Student: The binder is meant to cover a patch of helices and loops, rich in proline and glycine, on a DUF2769 domain-containing protein from Methanomicrobiales.

The target sequence is: MDKFTEMREKMDKMPAEEKEQAMIKNRSMCICGECPTYSSCMKEKDELLYCLNGKSVCPAVMKGCICPTCPVTGMMGLGKAYYCARGSEQELRGK

The starting minibinder, 76 residues long, is: DSDEESKREIRRIYRALQRIIEEQARKLGLSPDEVRERMEALRRLLEVFLKEDDLREAVERFRRIYRKALKYLENN

This is the structural model for those sequences.
Amino acid sequence: MDKFTEMREKMDKMPAEEKEQAMIKNRSMCICGECPTYSSCMKEKDELLYCLNGKSVCPAVMKGCICPTCPVTGMMGLGKAYYCARGSEQELRGK
Amino acid sequence: DSDEESKREIRRIYRALQRIIEEQARKLGLSPDEVRERMEALRRLLEVFLKEDDLREAVERFRRIYRKALKYLENN
């Protein structure tokens, strides 16, 4: 029904190699590195795609969020914010 | 003054991003609560960029964010 659910089901059905290529594309479009909330800890660990992968292992201070304008969130139909501090879209929907 | 011009540009980009969020919200069917959350996140981002020591860099960062947002909207 909604875009996120459709995209999630599509990715769940992908062969592993195709899913890996989709994730590489998503990382290339990810703009987390431009976000004021993105810390040196997160950069040193090369973390991206919190919206799909879950919250950072680093402490996160909510200094504003660019996820509403990110190509990945639009392409995947994501509706939340502050994924790096709160968890993935799926996790936030389940709560 | 270069600083004041940068702040005006930052605010202009902010308003353009508000329009993009509204368009995405309509296309994705976001709830009023989800729209409010996205707008509040954008408002905090504005406050951060207006307080940056290097306002020219802040403008360029905000322009990069805007260009990526617009590119997605045009393609989807």

Tutor: Every structure and binding effect we discuss is computed, so none should be taken as an experimental result.

Student: The first candidate carries Y66H, in binder helix 3. What happens?

Tutor: The starting design has no reliable placement on the target, so Y66 has no contacts to describe. Predicted affinity barely moves, and the start remains the working design.

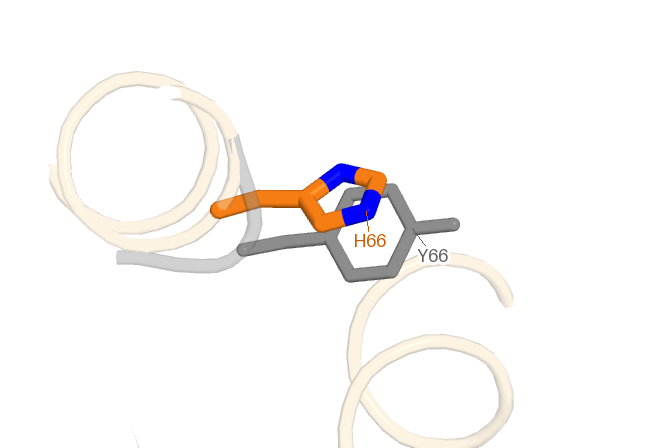
Binder substitution Y66H, with the old side chain gray and the new one orange; target residues, blue in close-ups, are too distant to appear here. Dashes in these pictures mark polar contacts in a single prediction; only those that persist from model to model count as bonds in the text.

Student: What about R38K in helix 2 with K68R in helix 3?

Tutor: Neither original residue has a dependable partner. The candidate ranks about the same, its placement still uncertain, and both substitutions are dropped.

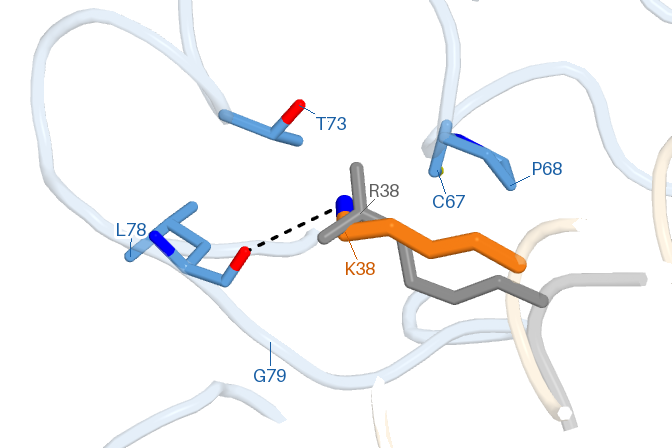
R38K beside target C67, P68, T73, L78 and G79.

Student: And L45A, in helix 2?

Tutor: The contacts of L45 are equally unresolved. Predicted affinity rises sharply, and this becomes the working design. The binder now has a defined position, with A45 against target P36 and G64. A methyl group probably lets the helix approach where leucine is too bulky.

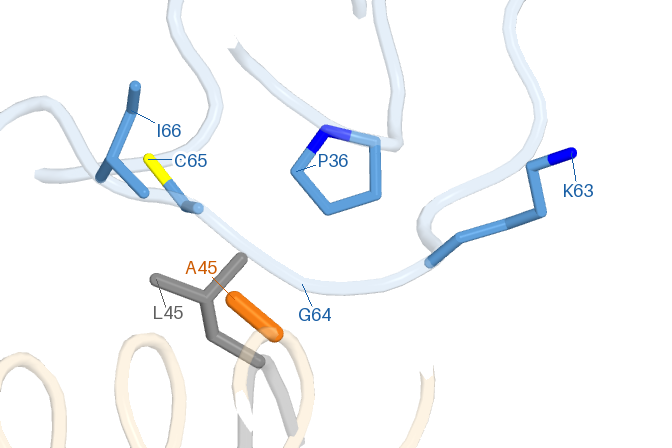
L45A with target P36 and K63 through I66.

Student: From there, what do E34L and R38L do in helix 2?

Tutor: Binder E34 forms a salt bridge with target K80, while R38 rests on target P68 and hydrogen-bonds to the backbone of P68 and L78. The predicted effect is neutral, so neither is kept. L34 only grazes target G79, and L38 lies against target P68 and A81. Nonpolar contact may offset the lost polar interactions.

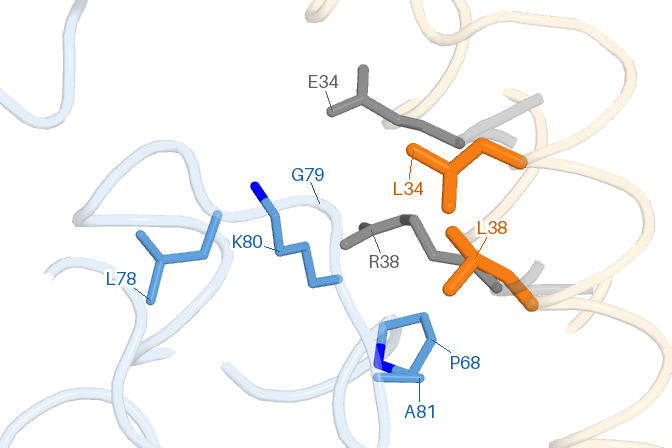
E34L and R38L near target P68 and L78 through A81.

Student: Suppose R38K comes alone?

Tutor: It replaces the same arginine, bonded to the backbone of target P68 and L78, and is computed to be strongly unfavorable. K38 touches target P68 and G79 without those hydrogen bonds. Since leucine is tolerated in the previous pair, the trouble may be a charge held near the loop without good partners.

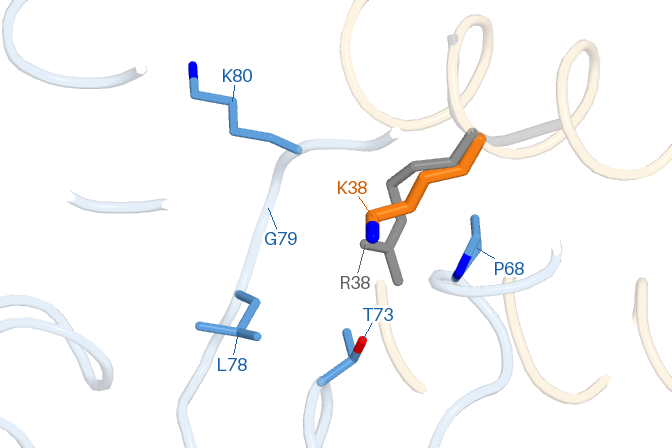
R38K among target P68, T73, L78, G79 and K80.

Student: How does Y72H fare in helix 3?

Tutor: Y72 covers target P71, G74 and M75, hydrogen-bonding to the backbone of G74 and M75. The ranking is essentially unchanged, and tyrosine stays. Histidine keeps the packing without the bonds, while binder A69 meets target T69, so those bonds seem dispensable.

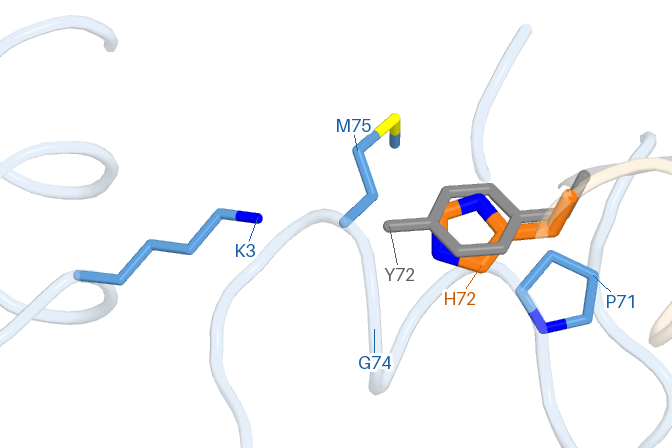
Y72H with target K3, P71, G74 and M75.

Student: What if the binder's acid is shortened, with E34D?

Tutor: That glutamate pairs with target K80. The predicted effect is positive, and D34 joins the working design. It retains the salt bridge and also lies against K80, perhaps seating helix 2 more snugly. Binder R38 gains contact with target G79, and L42 with target I66 and T69, although binder R38 and R61 lose hydrogen bonds to the backbone of target P68 and C35, respectively.

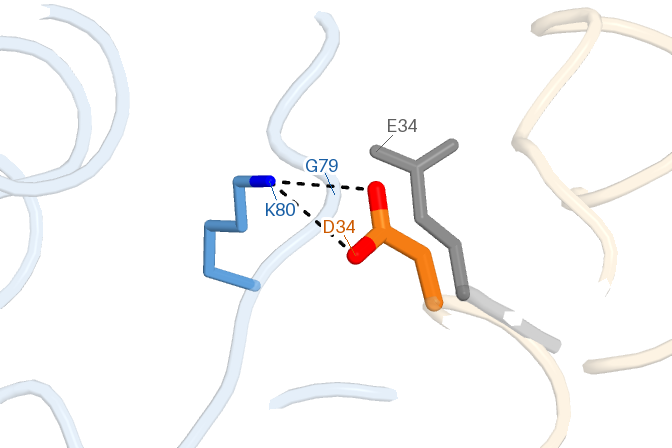
Binder E34D next to target G79 and K80.

Student: And a charge reversal in helix 3, R61E?

Tutor: R61 engages the target's E34 through packing, a salt bridge and a hydrogen bond to its backbone. Predicted affinity falls, so arginine stays. E61 still touches that glutamate, probably turning attraction into repulsion. Binder K68 also loses its bond to the backbone of target S28.

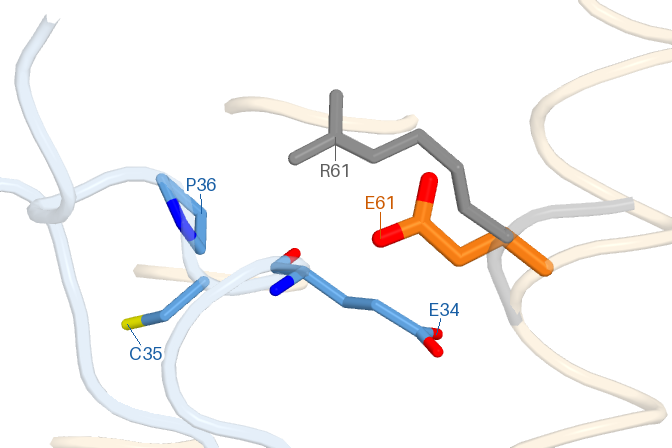
R61E facing target E34, C35 and P36.

Student: What comes of R38Q with L73V, in helices 2 and 3?

Tutor: R38 now leans on target P68 and G79, whereas L73 has no lasting target contact. This candidate ranks better, and both substitutions carry forward. Q38 stays on P68 and hydrogen-bonds to the G79 backbone, while V73 remains unengaged. A neutral amide may suit this loop, but the credit cannot be divided between them.

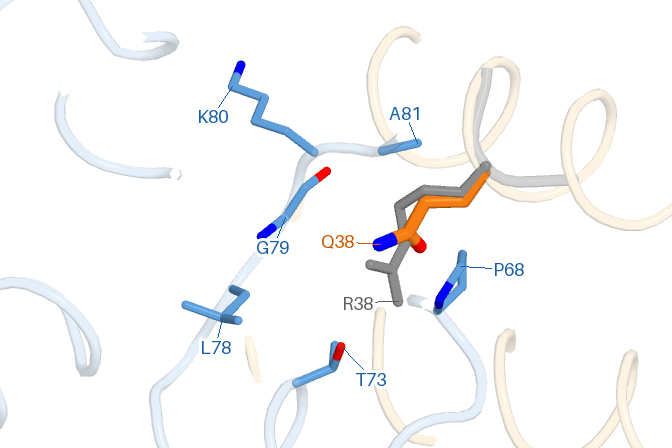
R38Q with target P68, T73 and L78 through A81.

Student: How about A45L and V48P, both in helix 2?

Tutor: A45 sits against target P36 and G64, and V48 against target P36 and K63. The pair ranks far worse and is discarded. Those contacts persist and L45 also reaches target C65 and I66, but binder A41 loses its packing against C65. Crowding by leucine would fit the earlier L45A result, though proline may also distort the helix.

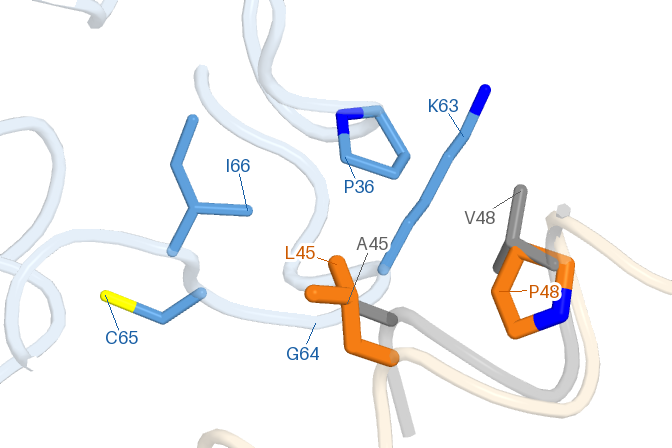
A45L and V48P opposite target P36 and K63 through I66.

Student: What does A69V do in helix 3?

Tutor: A69 only brushes target T69. The predicted effect is strongly negative, so alanine stays. Valine presses on T69, and binder K68 loses contact with target P71. The branched side chain may wedge the helix outward, and it generally suits helices less well than alanine.

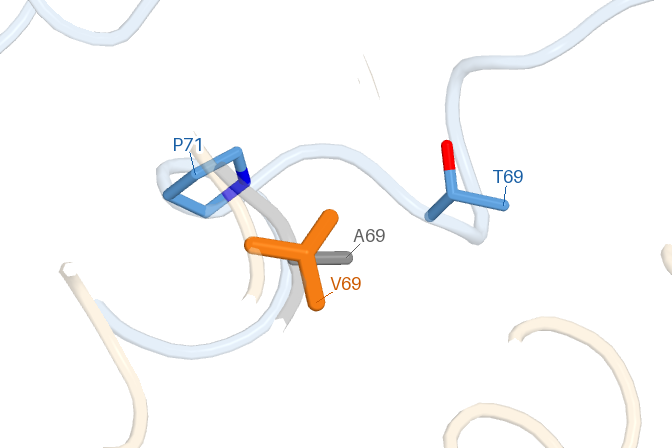
A69V near target T69 and P71.

Student: And L42F, in helix 2?

Tutor: L42 makes only glancing contact with target C65, I66 and T69. The substitution is computed to be favorable and enters the working design. F42 settles against I66 and T69, and binder I65 now reaches T69 too. The ring probably fills space that leucine leaves open.

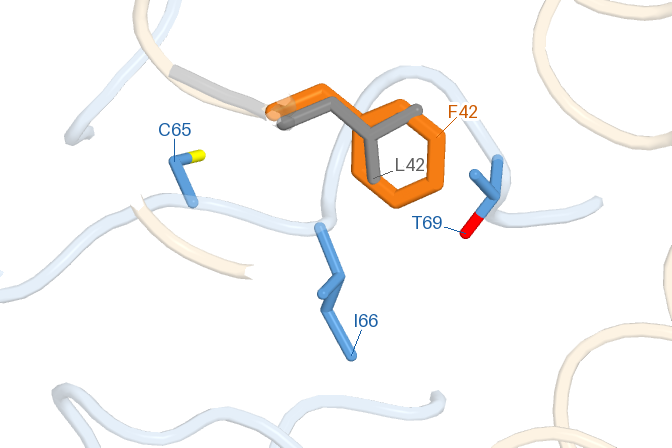
L42F alongside target C65, I66 and T69.

Student: What happens with Y72W?

Tutor: Y72 still lies across target P71, G74 and M75, with its bonds to the backbone. Predicted affinity holds steady, and the substitution is not adopted. Tryptophan lacks those bonds but preserves the packing and extends to target M29, suggesting that various aromatic rings serve here.

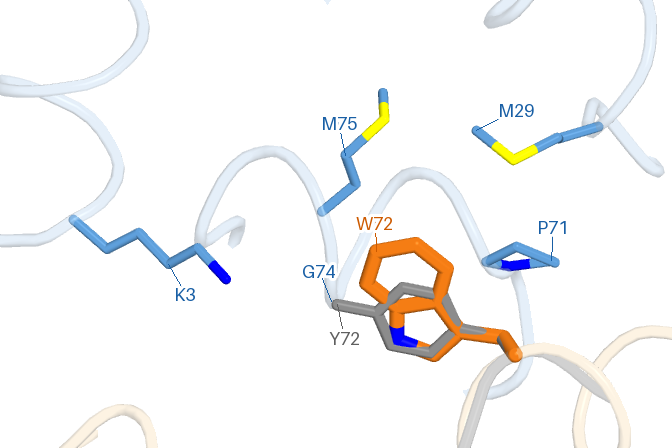
Y72W with target K3, M29, P71, G74 and M75.

Student: And F42V together with Y72E?

Tutor: F42 rests on target I66 and T69, and Y72 on target P71, G74 and M75. Predicted affinity falls steeply, so both rings stay. V42 touches target P68 and makes a main-chain hydrogen bond with target C65, while E72 keeps only P71. Reduced nonpolar coverage is a likely cause, though either substitution could dominate.

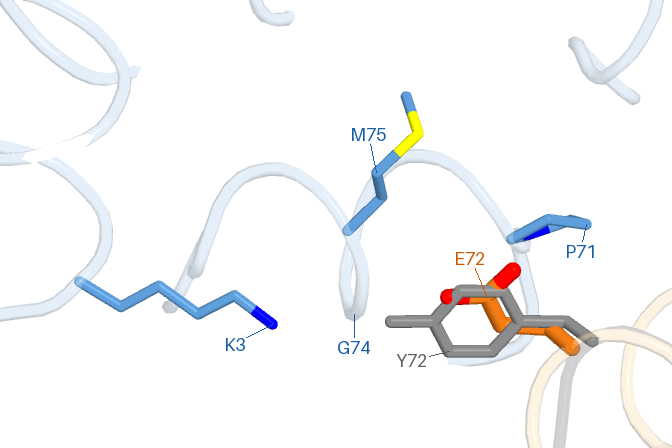
Y72E beside target K3, P71, G74 and M75.

Student: What about Q24Y in helix 1, combined with K68R?

Tutor: Q24 skims target G74. K68 lies along target I31 and P71 and hydrogen-bonds to the backbone of target S28. The pair is computed to be neutral and is left behind. Y24 contacts target P68, T69, T73 and G74, and R68 adds bonds to the backbone of target M29 and C30, while binder I65 leaves T69. The contacts do not explain why these additions yield nothing.

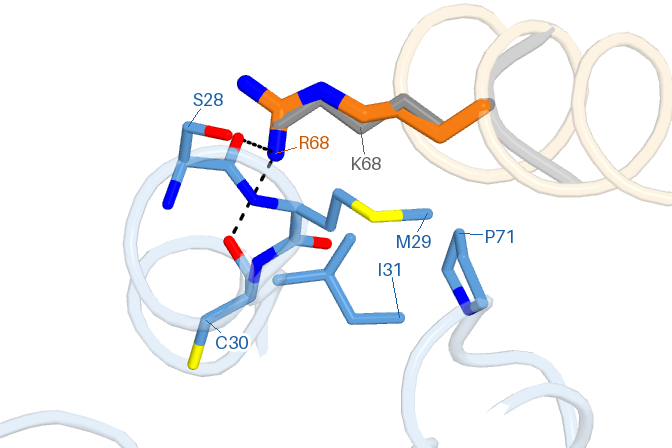
K68R with target S28 through I31 and P71.

Student: How do I21D in helix 1 and L30F in the following loop fare?

Tutor: I21 nestles against target P68 and T69, and L30 against target G79. The candidate ranks worse and is dropped. D21 keeps its neighbors and hydrogen-bonds to T69, and F30 spreads over target G77, L78 and G79. However, binder L17 and I65 lose T69, and binder L28 loses G77. Partly burying an acid may be costly, or the ring may displace its neighbors.

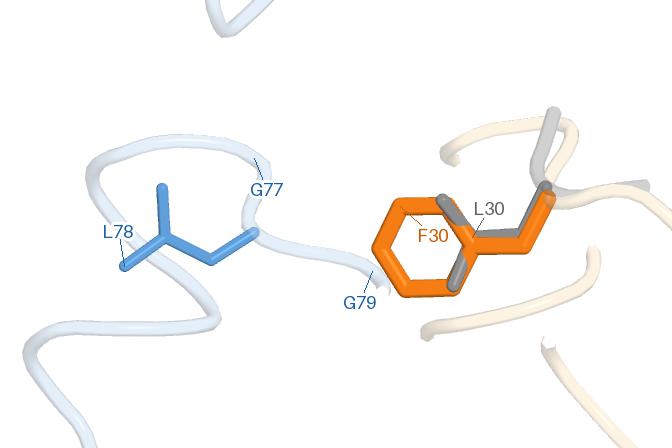
L30F by target G77, L78 and G79.

Student: And R44E, in helix 2?

Tutor: R44 scarcely reaches target K63, G64 and Y82. The ranking hardly changes, so arginine remains. E44 hydrogen-bonds to Y82, but that gain may be canceled by lost packing at binder A41, R61 and K68.

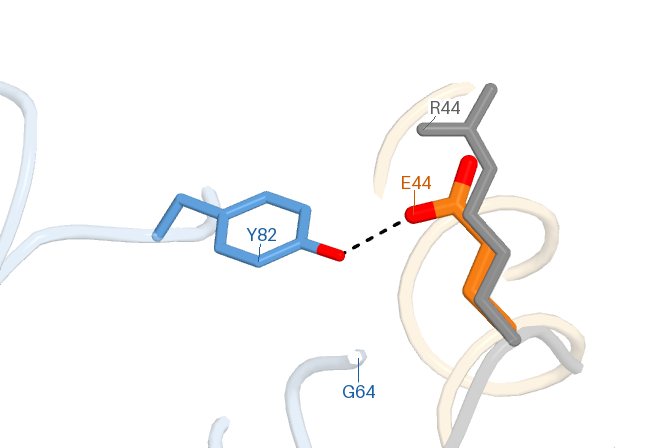
R44E near target G64 and Y82.

Student: Which design comes out best overall?

Tutor: The one carrying E34D, R38Q, L42F, L45A and L73V. It ranks far better than the start, and its interface is predicted with confidence.

Its sequence is: DSDEESKREIRRIYRALQRIIEEQARKLGLSPDDVREQMEAFRRALEVFLKEDDLREAVERFRRIYRKALKYVENN

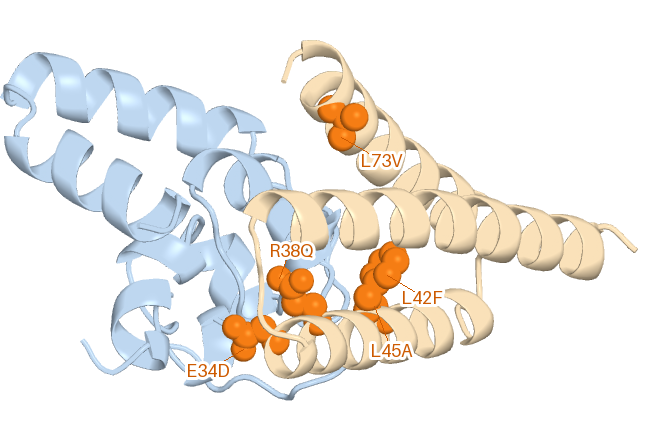
The final complex, with the target pale blue, the binder pale orange and side chains that differ from the start as orange spheres.

Student: So what does this target want from a binder?

Tutor: The predictions favor a closely seated helix 2. That means a small alanine at 45 against target P36 and G64, phenylalanine at 42 on target I66 and T69, and a short acid at 34 paired with target K80. Glutamine at 38 appears to suit target P68 and G79, though its gain comes together with L73V. Binder A41 adds a main-chain hydrogen bond with target C65, while V48 and F49 cover target P36.

On helix 3, they favor arginine at 61, which joins binder R64 in pairing with target E34, and an aromatic ring at 72 over target P71, G74 and M75. Binder I65 and K68 pack between these sites, while nonpolar L17, I21, L28 and L30 extend the binder's coverage.

The predictions argue against leucine at binder position 45, valine at 69, lysine at 38 and an acid at 61. Proline at 48, aspartate at 21, phenylalanine at 30 and removal of the rings at 42 and 72 are also suspect, though that evidence comes only from paired substitutions. Extra contacts alone do not reliably raise predicted affinity, and added bulk seems to help only where there is room for it.